# A nanobody against a bacterial YdhG-like protein

The target is a bacterial YdhG-like domain-containing protein.

Target sequence: MPSDTSVDEALDRATGPRRGEVTELLELFEHVAQRPPVVWAERIVGFGQYAYAYDSGREGIAPEIAFASGSKHTLYLVEGFAERWPDLLERLGPHRTSSACLYLTRLSAVDQDVLRELLDRSLAVIRDVHGDGK

Starting nanobody, numbered sequentially along the chain: QLQLVETGGGLVKPGGSLRLSCVVSGFTISDNYMAWVRQAPGKELEWVSDIYQILLDIYYADSVKGRFTISTDNAKNTLYLQMSSLKPEDTAVYYCARLRQIDGRQLTYWGQGTQVTVSS

Predicted starting complex, target first:
């Protein structure tokens, strides 16, 4: 669920050189999503929203794309993004991945055009599945 | 190889307690939706509880609220279900599950299950 934490408060969690990078991330994500930022879980700056349901009928909501900044930037992308677009990740620059998270130590160390392409593709998958299928 | 291995089931009297454990390998529980699902004899599957740590999202079925607690130990990559005030109606096989959404389809990966029997 979205939280009462302000965007400025969430961005203030960034440490070290990432404090100088959070405005650029905010602008990039807002531009890609064409949605205003909303804070989730007191720290995650999310853009857009979609509903999902489990087989049991349990429902939830999540942001379409999001990031959180602290001792690293954590970018929340469509599950399986690394298997979908390994060639983009090879060109990105320094990073680590999990199932749905892309971890960057420095925004300045990665290829911004590749990063934008990853965000665009992740968002398109989410919207195709949850928002544009009508 | 993905593995989810449940332990901690057994026979317990009504009012008793058990803690179920699910040791996971092949993926990290802290960035995945994880669930406990049970099937009582002759009944359909029931989603008991789930957790998505990223969004601080925890769910309990109405039948277990206030009695069961889902938790994790991320260092051990282990999911828990603490069950208390157990009732005969809680008798079931309990499965640990990982939930994924791929191309709009929900995929569920199951453990082998652990039997819980609540009986006098």
């Amino acid at each position: 669920m979205p939280s009462d934490t302000s965007v400025d408060e969430a961005l203030d969690r960034a440490t070290g050189p990432r404090r100088g990078e959070v405005t650029e991330l905010l602008e990039l994500f807002e531009h890609v999503a064409q949605r205003p930022p909303v804070v989730w879980a007191e720290r995650i700056v999310g853009f857009g929203q979609y509903a999902y349901a489990y087989d049991s009928g349990r429902e939830g909501i999540a942001p379409e794309i999001a990031f959180a900044s602290g001792s690293k930037h954590t970018l929340y992308l469509v599950e399986g993004f690394a298997e979908r677009w390994p060639d983009l990740l090879e060109r990105l620059g320094p990073h680590r991945t999990s199932s749905a998270c892309l971890y960057l130590t420095r925004l300045s160390a990665v290829d911004q055009d590749v990063l934008r392409e990853l965000l665009d593709r992740s968002l398109a998958v989410i919207r195709d599945v949850h928002g544009d299928g009508k | 190889q993905l593995q989810l291995v449940e332990t901690g089931g057994g026979l317990v009297k009504p009012g008793g307690s058990l803690r179920l454990s699910c040791v996971v390998s092949g993926f990290t529980i802290s960035d995945n939706y994880m669930a406990w699902v049970r099937q009582a004899p002759g009944k359909e599957l029931e989603w008991v509880s789930d957790i998505y740590q990223i969004l601080l999202d925890i769910y309990y079925a109405d039948s277990v609220k206030g009695r069961f607690t889902i938790s994790t130990d991320n260092a051990k990559n282990t999911l828990y279900l603490q069950m208390s005030s157990l009732k005969p109606e809680d008798t079931a096989v309990y499965y640990c599950a990982r939930l994924r959404q791929i191309d709009g389809r929900q995929l569920t990966y199951w453990g082998q299950g652990t039997q819980v029997t609540v009986s006098s």

All structures and binding outcomes here are predicted by computation, and none comes from an experiment.

## The surface around target Y54 and P63

Q: The first step makes two replacements in the binder's CDR3 loop, R98Y and L99M. R98 grazes target E79 and S99, while L99 rests against target Y54. How does the pair alter the interaction?

A: The predicted interaction is essentially unaltered, so the starting design remains the baseline. Y98 and M99 keep the same partners, although binder Y33 stops packing against target Y52. Flexible methionine seems able to stand in for leucine here.

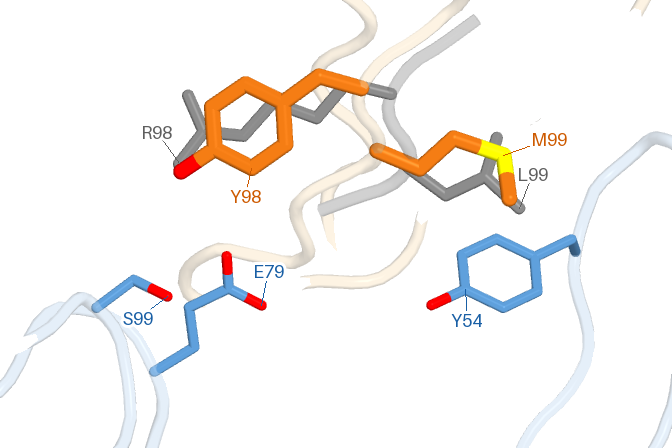
R98Y and L99M near target Y54, E79 and S99, with old side chains in gray, new ones in orange and target residues in blue. Only one of the repeated predictions is pictured each time, with dashes for its possible hydrogen bonds; some don't hold up in repeat predictions, and the text doesn't count them.

Q: In CDR3, Q101 only brushes target Y52, A53, E79 and H130. Is Q101M an upgrade or a downgrade?

A: A predicted upgrade, and Q101M enters the baseline. The methionine settles against target Y54. Trading a polar amide for a nonpolar side chain probably gives that aromatic ring a better surface to lie on.

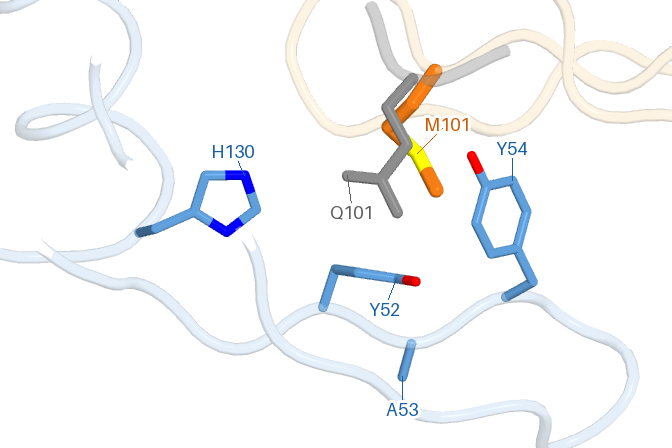
Q101M with target Y52, A53, Y54 and H130.

Q: L55 in CDR2 sits against target W40, A62 and P63. Does L55W improve binding?

A: No, it is predicted to bind worse, and leucine stays. Tryptophan keeps target A62 and P63 but exchanges target W40 for I44, and neighboring binder I54 loses its backbone hydrogen bond to target R43. The larger ring may push this stretch of the loop out of position.

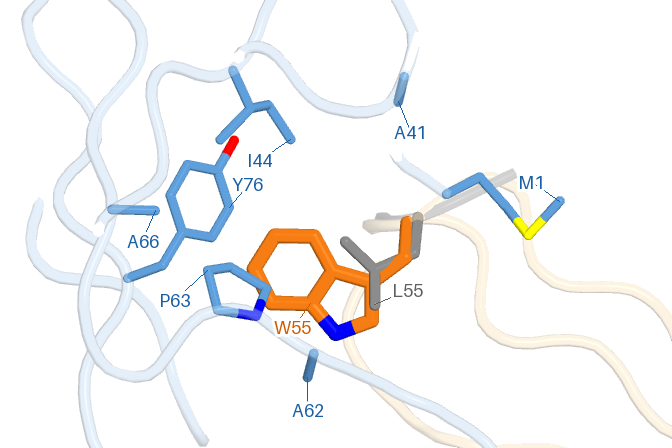
L55W among target residues including I44, A62 and P63.

Q: L99 in CDR3 leans on target Y54. Is L99F worth pursuing?

A: No, predicted binding is far worse, and the baseline stands. The variant cannot be placed reliably on the target, so its contacts are unknown. Since methionine is tolerated alongside R98Y, the trouble may be the bulk and rigidity of a ring.

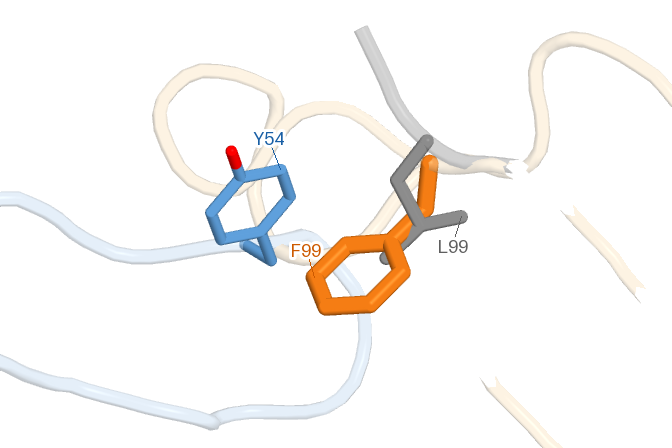
L99F laid onto the baseline's pose beside target Y54.

## Contacts with target E79, R58 and R43

Q: R100 in CDR3 lies against target E79 and forms a salt bridge with it. What does R100L do to the interaction?

A: The modelled interaction is diminished, so arginine is kept. Leucine only skims target E79 and S99. Binder R98 loses a hydrogen bond to target S99, while binder D31 gains contact with target S98. The likely cost is the removal of a long, positive side chain from an acidic patch.

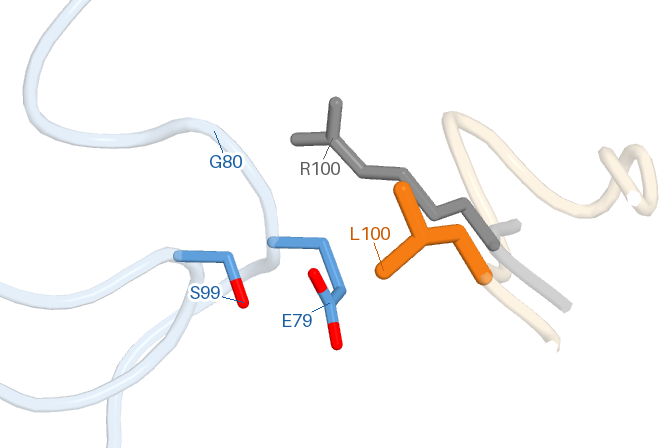
R100L with target E79, G80 and S99.

Q: D57 in CDR2 makes a hydrogen bond to target Y52 and a salt bridge with target R58. Is D57L a move up or down?

A: A move down in predicted binding, and it is set aside. Leucine can make neither polar contact and instead meets target M1. Binder D31 now packs against target S98 but loses its hydrogen bond there, and the bond from binder R98 to target S99 also goes. The added packing apparently cannot repay these losses.

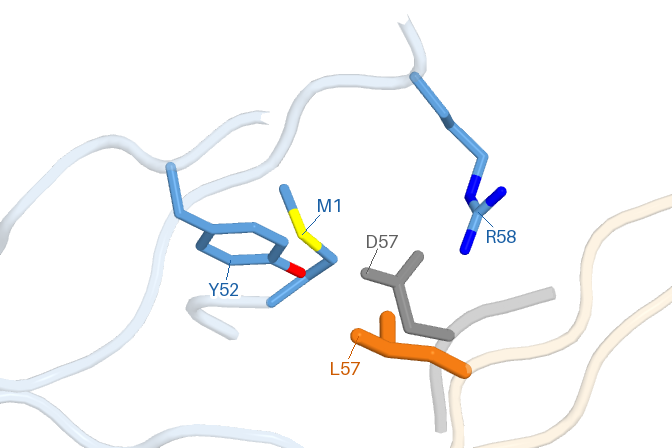
D57L with target M1, Y52 and R58.

Q: I54 in CDR2 touches target Y76 and makes a backbone hydrogen bond to target R43. Does I54V make the nanobody bind better?

A: No, computed binding stays about the same, and isoleucine remains. Valine preserves both contacts, which suggests that the extra carbon of isoleucine contributes little. Elsewhere, binder D31 gains packing with target S98 and binder R98 loses its hydrogen bond to target S99. Those shifts also occur with R100L and D57L, so they are unlikely to explain those setbacks alone.

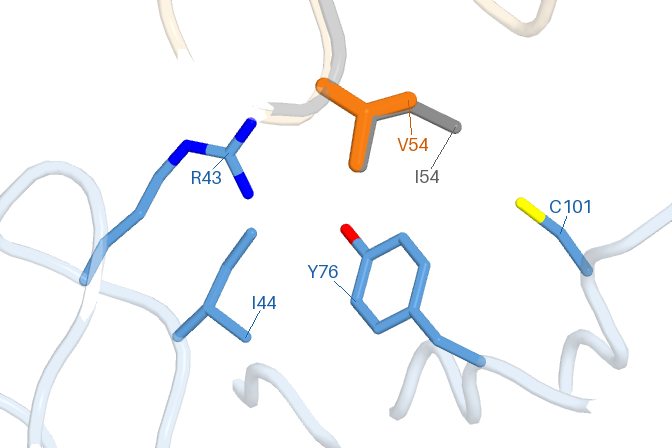
I54V with target R43, I44, Y76 and C101.

## CDR3 and CDR1

Q: G104 in CDR3 makes only glancing contact with target V129. Is G104A worth taking further?

A: No, it is expected to bind far worse, and glycine stays. No dependable bound arrangement emerges, and the faint original contact does not explain so large a drop. The loop may need a backbone shape or a tight clearance that only glycine allows.

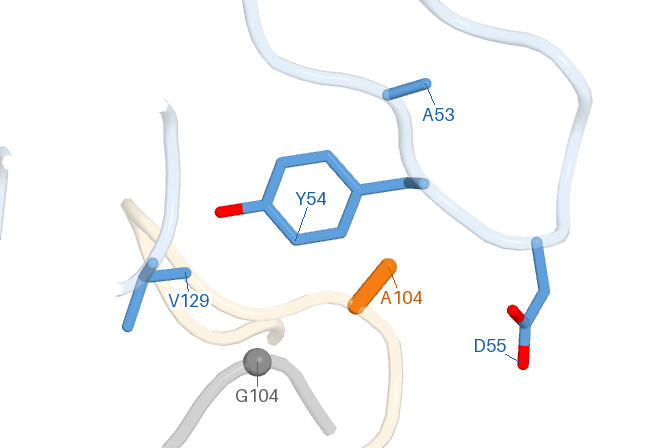
G104A laid onto the baseline's pose, with target A53, Y54, D55 and V129.

Q: M101 in CDR3 rests on target Y54. How does M101R change the interaction?

A: It leaves the predicted interaction about as strong, so methionine is retained. Arginine lies against target Y52 and Y54 and hydrogen-bonds to the latter. Its long carbon stem probably does methionine's job, while the new bond may only offset the cost of drawing a charge out of water.

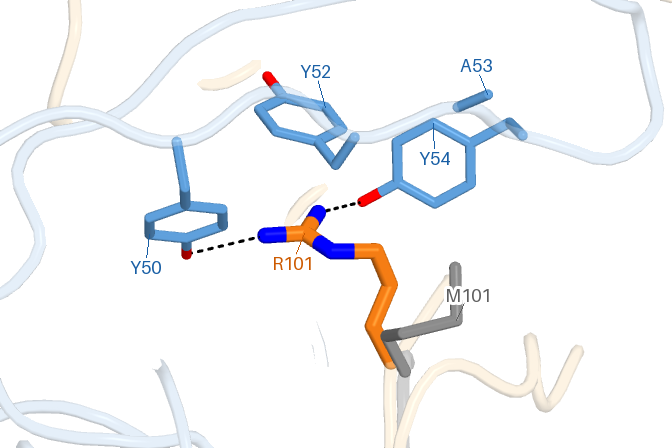
M101R with target Y50, Y52, A53 and Y54.

Q: In the baseline, Y33 of CDR1 presses against target Y54 and hydrogen-bonds to target R58. Is Y33F an upgrade or a downgrade?

A: An upgrade in modelled binding, and Y33F joins Q101M in the baseline. Phenylalanine lacks the hydroxyl for that bond but packs against both target Y54 and R58, and binder D31 gains packing with target S98. The hydroxyl may cost more to bury than its hydrogen bond returns.

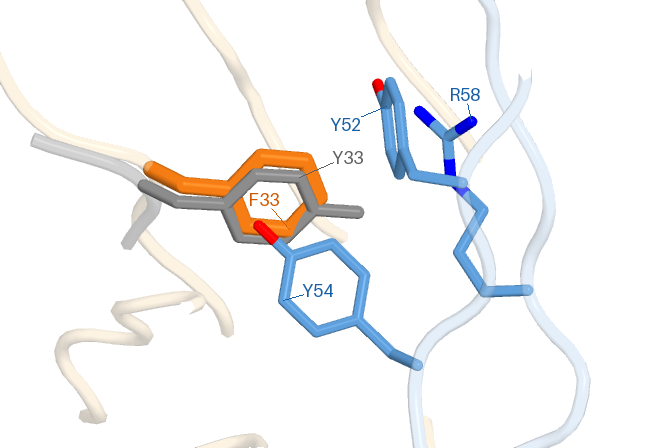
Y33F with target Y52, Y54 and R58.

Q: R100 in CDR3 still holds target E79 through packing and a salt bridge. Does R100P strengthen binding?

A: No, predicted binding falls sharply, and the replacement is dropped. There is no trustworthy complex from which to read contacts. Proline removes the charge, as leucine does, but also restricts the backbone, which could account for the heavier penalty.

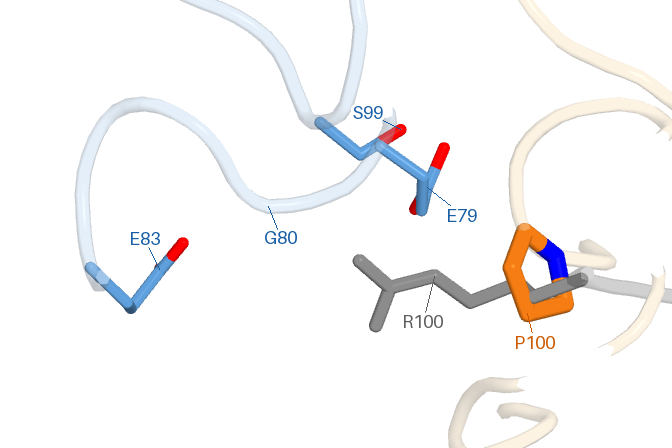
R100P with target E79, G80, E83 and S99.

## CDR2 beside target R58

Q: Binder I58, in CDR2, scarcely reaches target R58. Is I58Y worth pursuing?

A: Not for binding, which is predicted to be roughly unchanged, so the baseline holds. Tyrosine makes the same marginal contact. This position probably contributes too little to the interface for the larger side chain to matter.

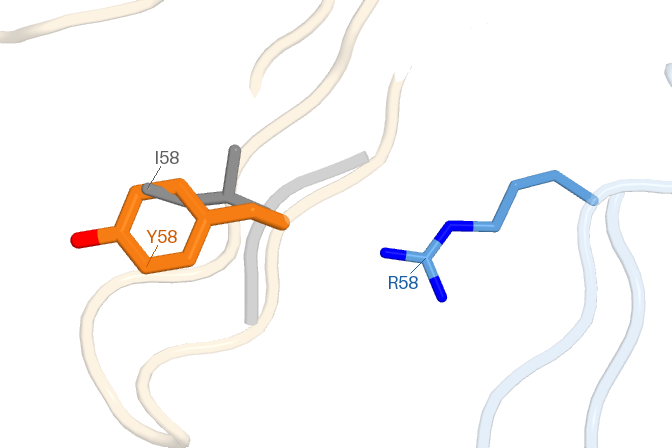
I58Y beside target R58.

Q: This step combines Y59S in CDR2 with R100W in CDR3. Y59 lies against target R58, and R100 packs and pairs its charge with target E79. What happens to the interaction?

A: The computed interaction is greatly diminished, and neither replacement is kept. The variant has no reliable placement on the target. Serine removes a ring from beside an arginine, and tryptophan removes a positive charge from beside a glutamate. Either could hurt, and this step cannot separate them.

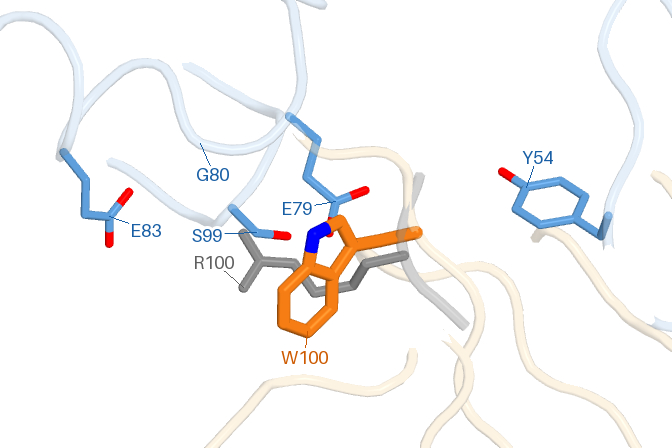
R100W with target Y54, E79, G80, E83 and S99.

Q: D57 in CDR2 retains its salt bridge with target R58. Is D57T a gain or a loss?

A: A predicted loss, so aspartate stays. Threonine merely brushes target M1. Binder framework residue W47 gains contact with target Y54 and R58, but binder D50 stops packing against target R58 and binder I54 loses its backbone hydrogen bond to target R43. With both leucine and polar threonine falling short, the negative charge seems to be what counts.

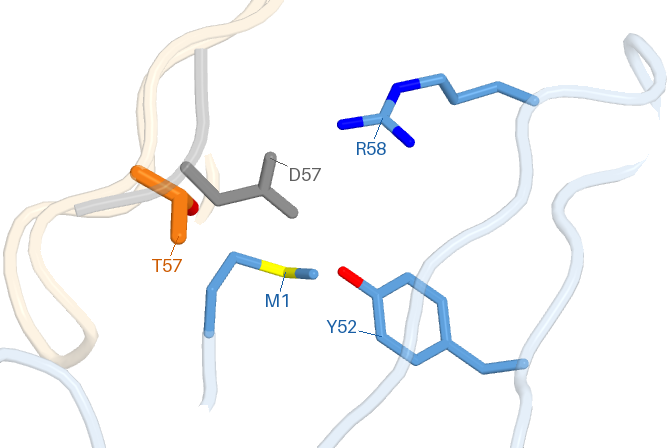
D57T with target M1, Y52 and R58.

## CDR1 and its neighbors

Q: In CDR1, D31 sits against target S98 and hydrogen-bonds to target S98 and Y103, while F33 contacts target Y54 and R58. Do D31E and F33K together improve binding?

A: Yes, predicted binding rises greatly, and both enter the baseline. E31 packs against target S98 and Y103, keeping the hydrogen bond to the latter. K33 runs along target Y52 and Y54 and forms a salt bridge with target E79.

Binder R100 gives up its own bridge to target E79 and hydrogen-bonds to target S99. Binder D50 shifts its packing from target R58 to Y54, binder Q106 leaves that tyrosine, and binder W47 meets target D55. Lysine plausibly serves both the rings and the acid, while glutamate offers more reach than aspartate, but neither replacement can be credited alone.

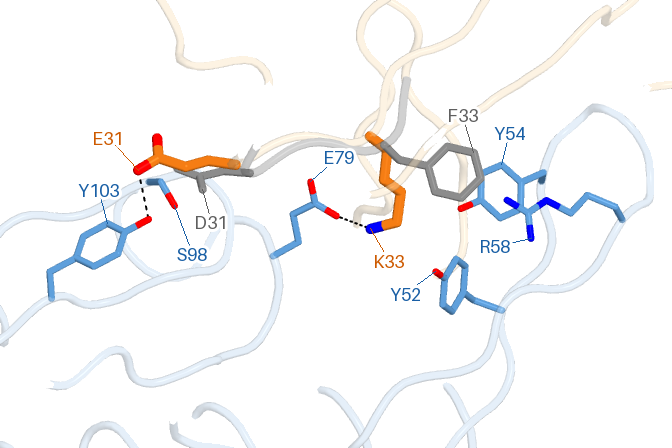
D31E and F33K with target Y52, Y54, R58, E79, S98 and Y103.

Q: Binder K33 and M101 both lie against target Y52 and Y54. Each also engages target E79, K33 through a salt bridge and M101 through a backbone hydrogen bond. Is K33H with M101I worth adopting?

A: Not for binding, which is modelled as about equal, so the baseline is unchanged. H33 keeps both tyrosines and hydrogen-bonds to target Y54, while I101 retains only target Y52. Binder R100 trades its bond to target S99 for a renewed bridge to target E79, and binder D103 gains contact with target V129. The restored bridge may compensate for the one lost with lysine.

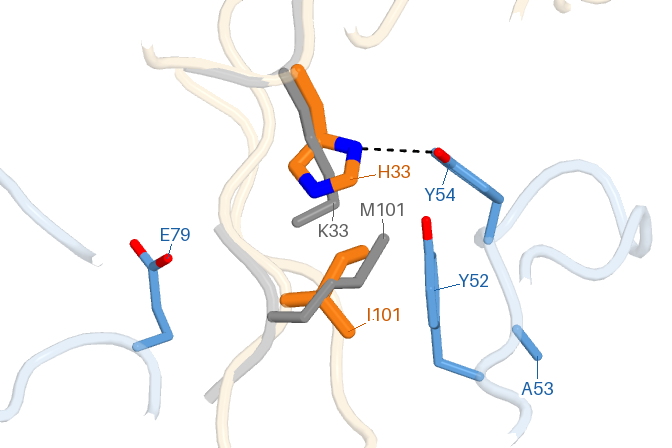
K33H and M101I with target Y52, A53, Y54 and E79.

Q: E31 in CDR1 packs against target S98 and Y103 and hydrogen-bonds to the latter. The binder's own Y52, in CDR2, lightly touches target Y52, Y54 and A100. How do E31V and Y52K alter the interaction?

A: The predicted interaction is much diminished, and both are discarded. V31 meets target C101 instead, and K52 finds no stable partner. Binder K33 loses its packing with target Y52 and its bridge to target E79, ending up near the like charge of target R58. Binder W47 also leaves target D55.

Binder R100 regains its bridge to target E79 and binder D50 its packing with target R58, apparently without making up the difference. Lost contacts and charge repulsion probably both contribute, though each replacement's share is unknown.

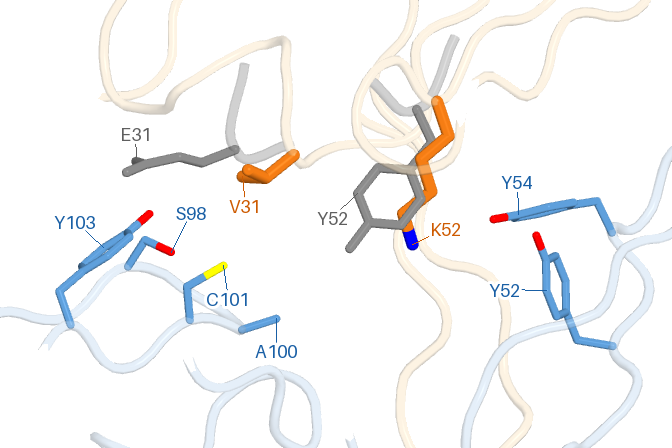
E31V and Y52K with target Y52, Y54, S98, A100, C101 and Y103.

## The whole interface

The best design of the series carries D31E, Y33K and Q101M. It is predicted to bind far better than the start, with a confidently modelled interface.

Final sequence: QLQLVETGGGLVKPGGSLRLSCVVSGFTISENKMAWVRQAPGKELEWVSDIYQILLDIYYADSVKGRFTISTDNAKNTLYLQMSSLKPEDTAVYYCARLRMIDGRQLTYWGQGTQVTVSS

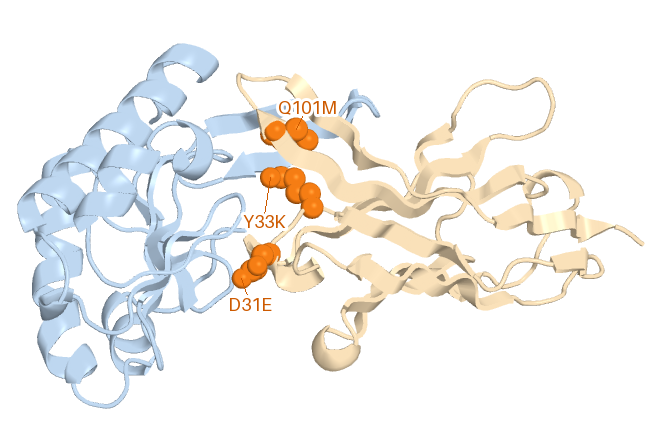
The final complex, with the target in pale blue, the binder in pale orange and the side chains that differ from the start as orange spheres.

The predictions favor a binder that surrounds target Y52 and Y54 with close packing and matches the charges nearby. At binder position 99 that means leucine or perhaps methionine, and at 101 a side chain with ample nonpolar surface, such as methionine. In CDR1, the favored pairing is glutamate at 31, against target S98 and Y103, with lysine at 33, reaching along the tyrosines to target E79.

The favored charges elsewhere are acids at binder positions 50 and 57 for target R58, an acid at 103 for target R84, and arginine at 100, which in the final model lies against target E79 and bridges to target E83. In CDR2, modest aliphatic side chains suit positions 54 and 55, preserving the backbone hydrogen bond to target R43, and binder Y59 supplies a ring beside target R58.

The predictions argue against bulky rings at binder positions 55 and 99, removing the charge at 57 or 100, replacing glycine at 104, and combining valine at 31 with lysine at 52.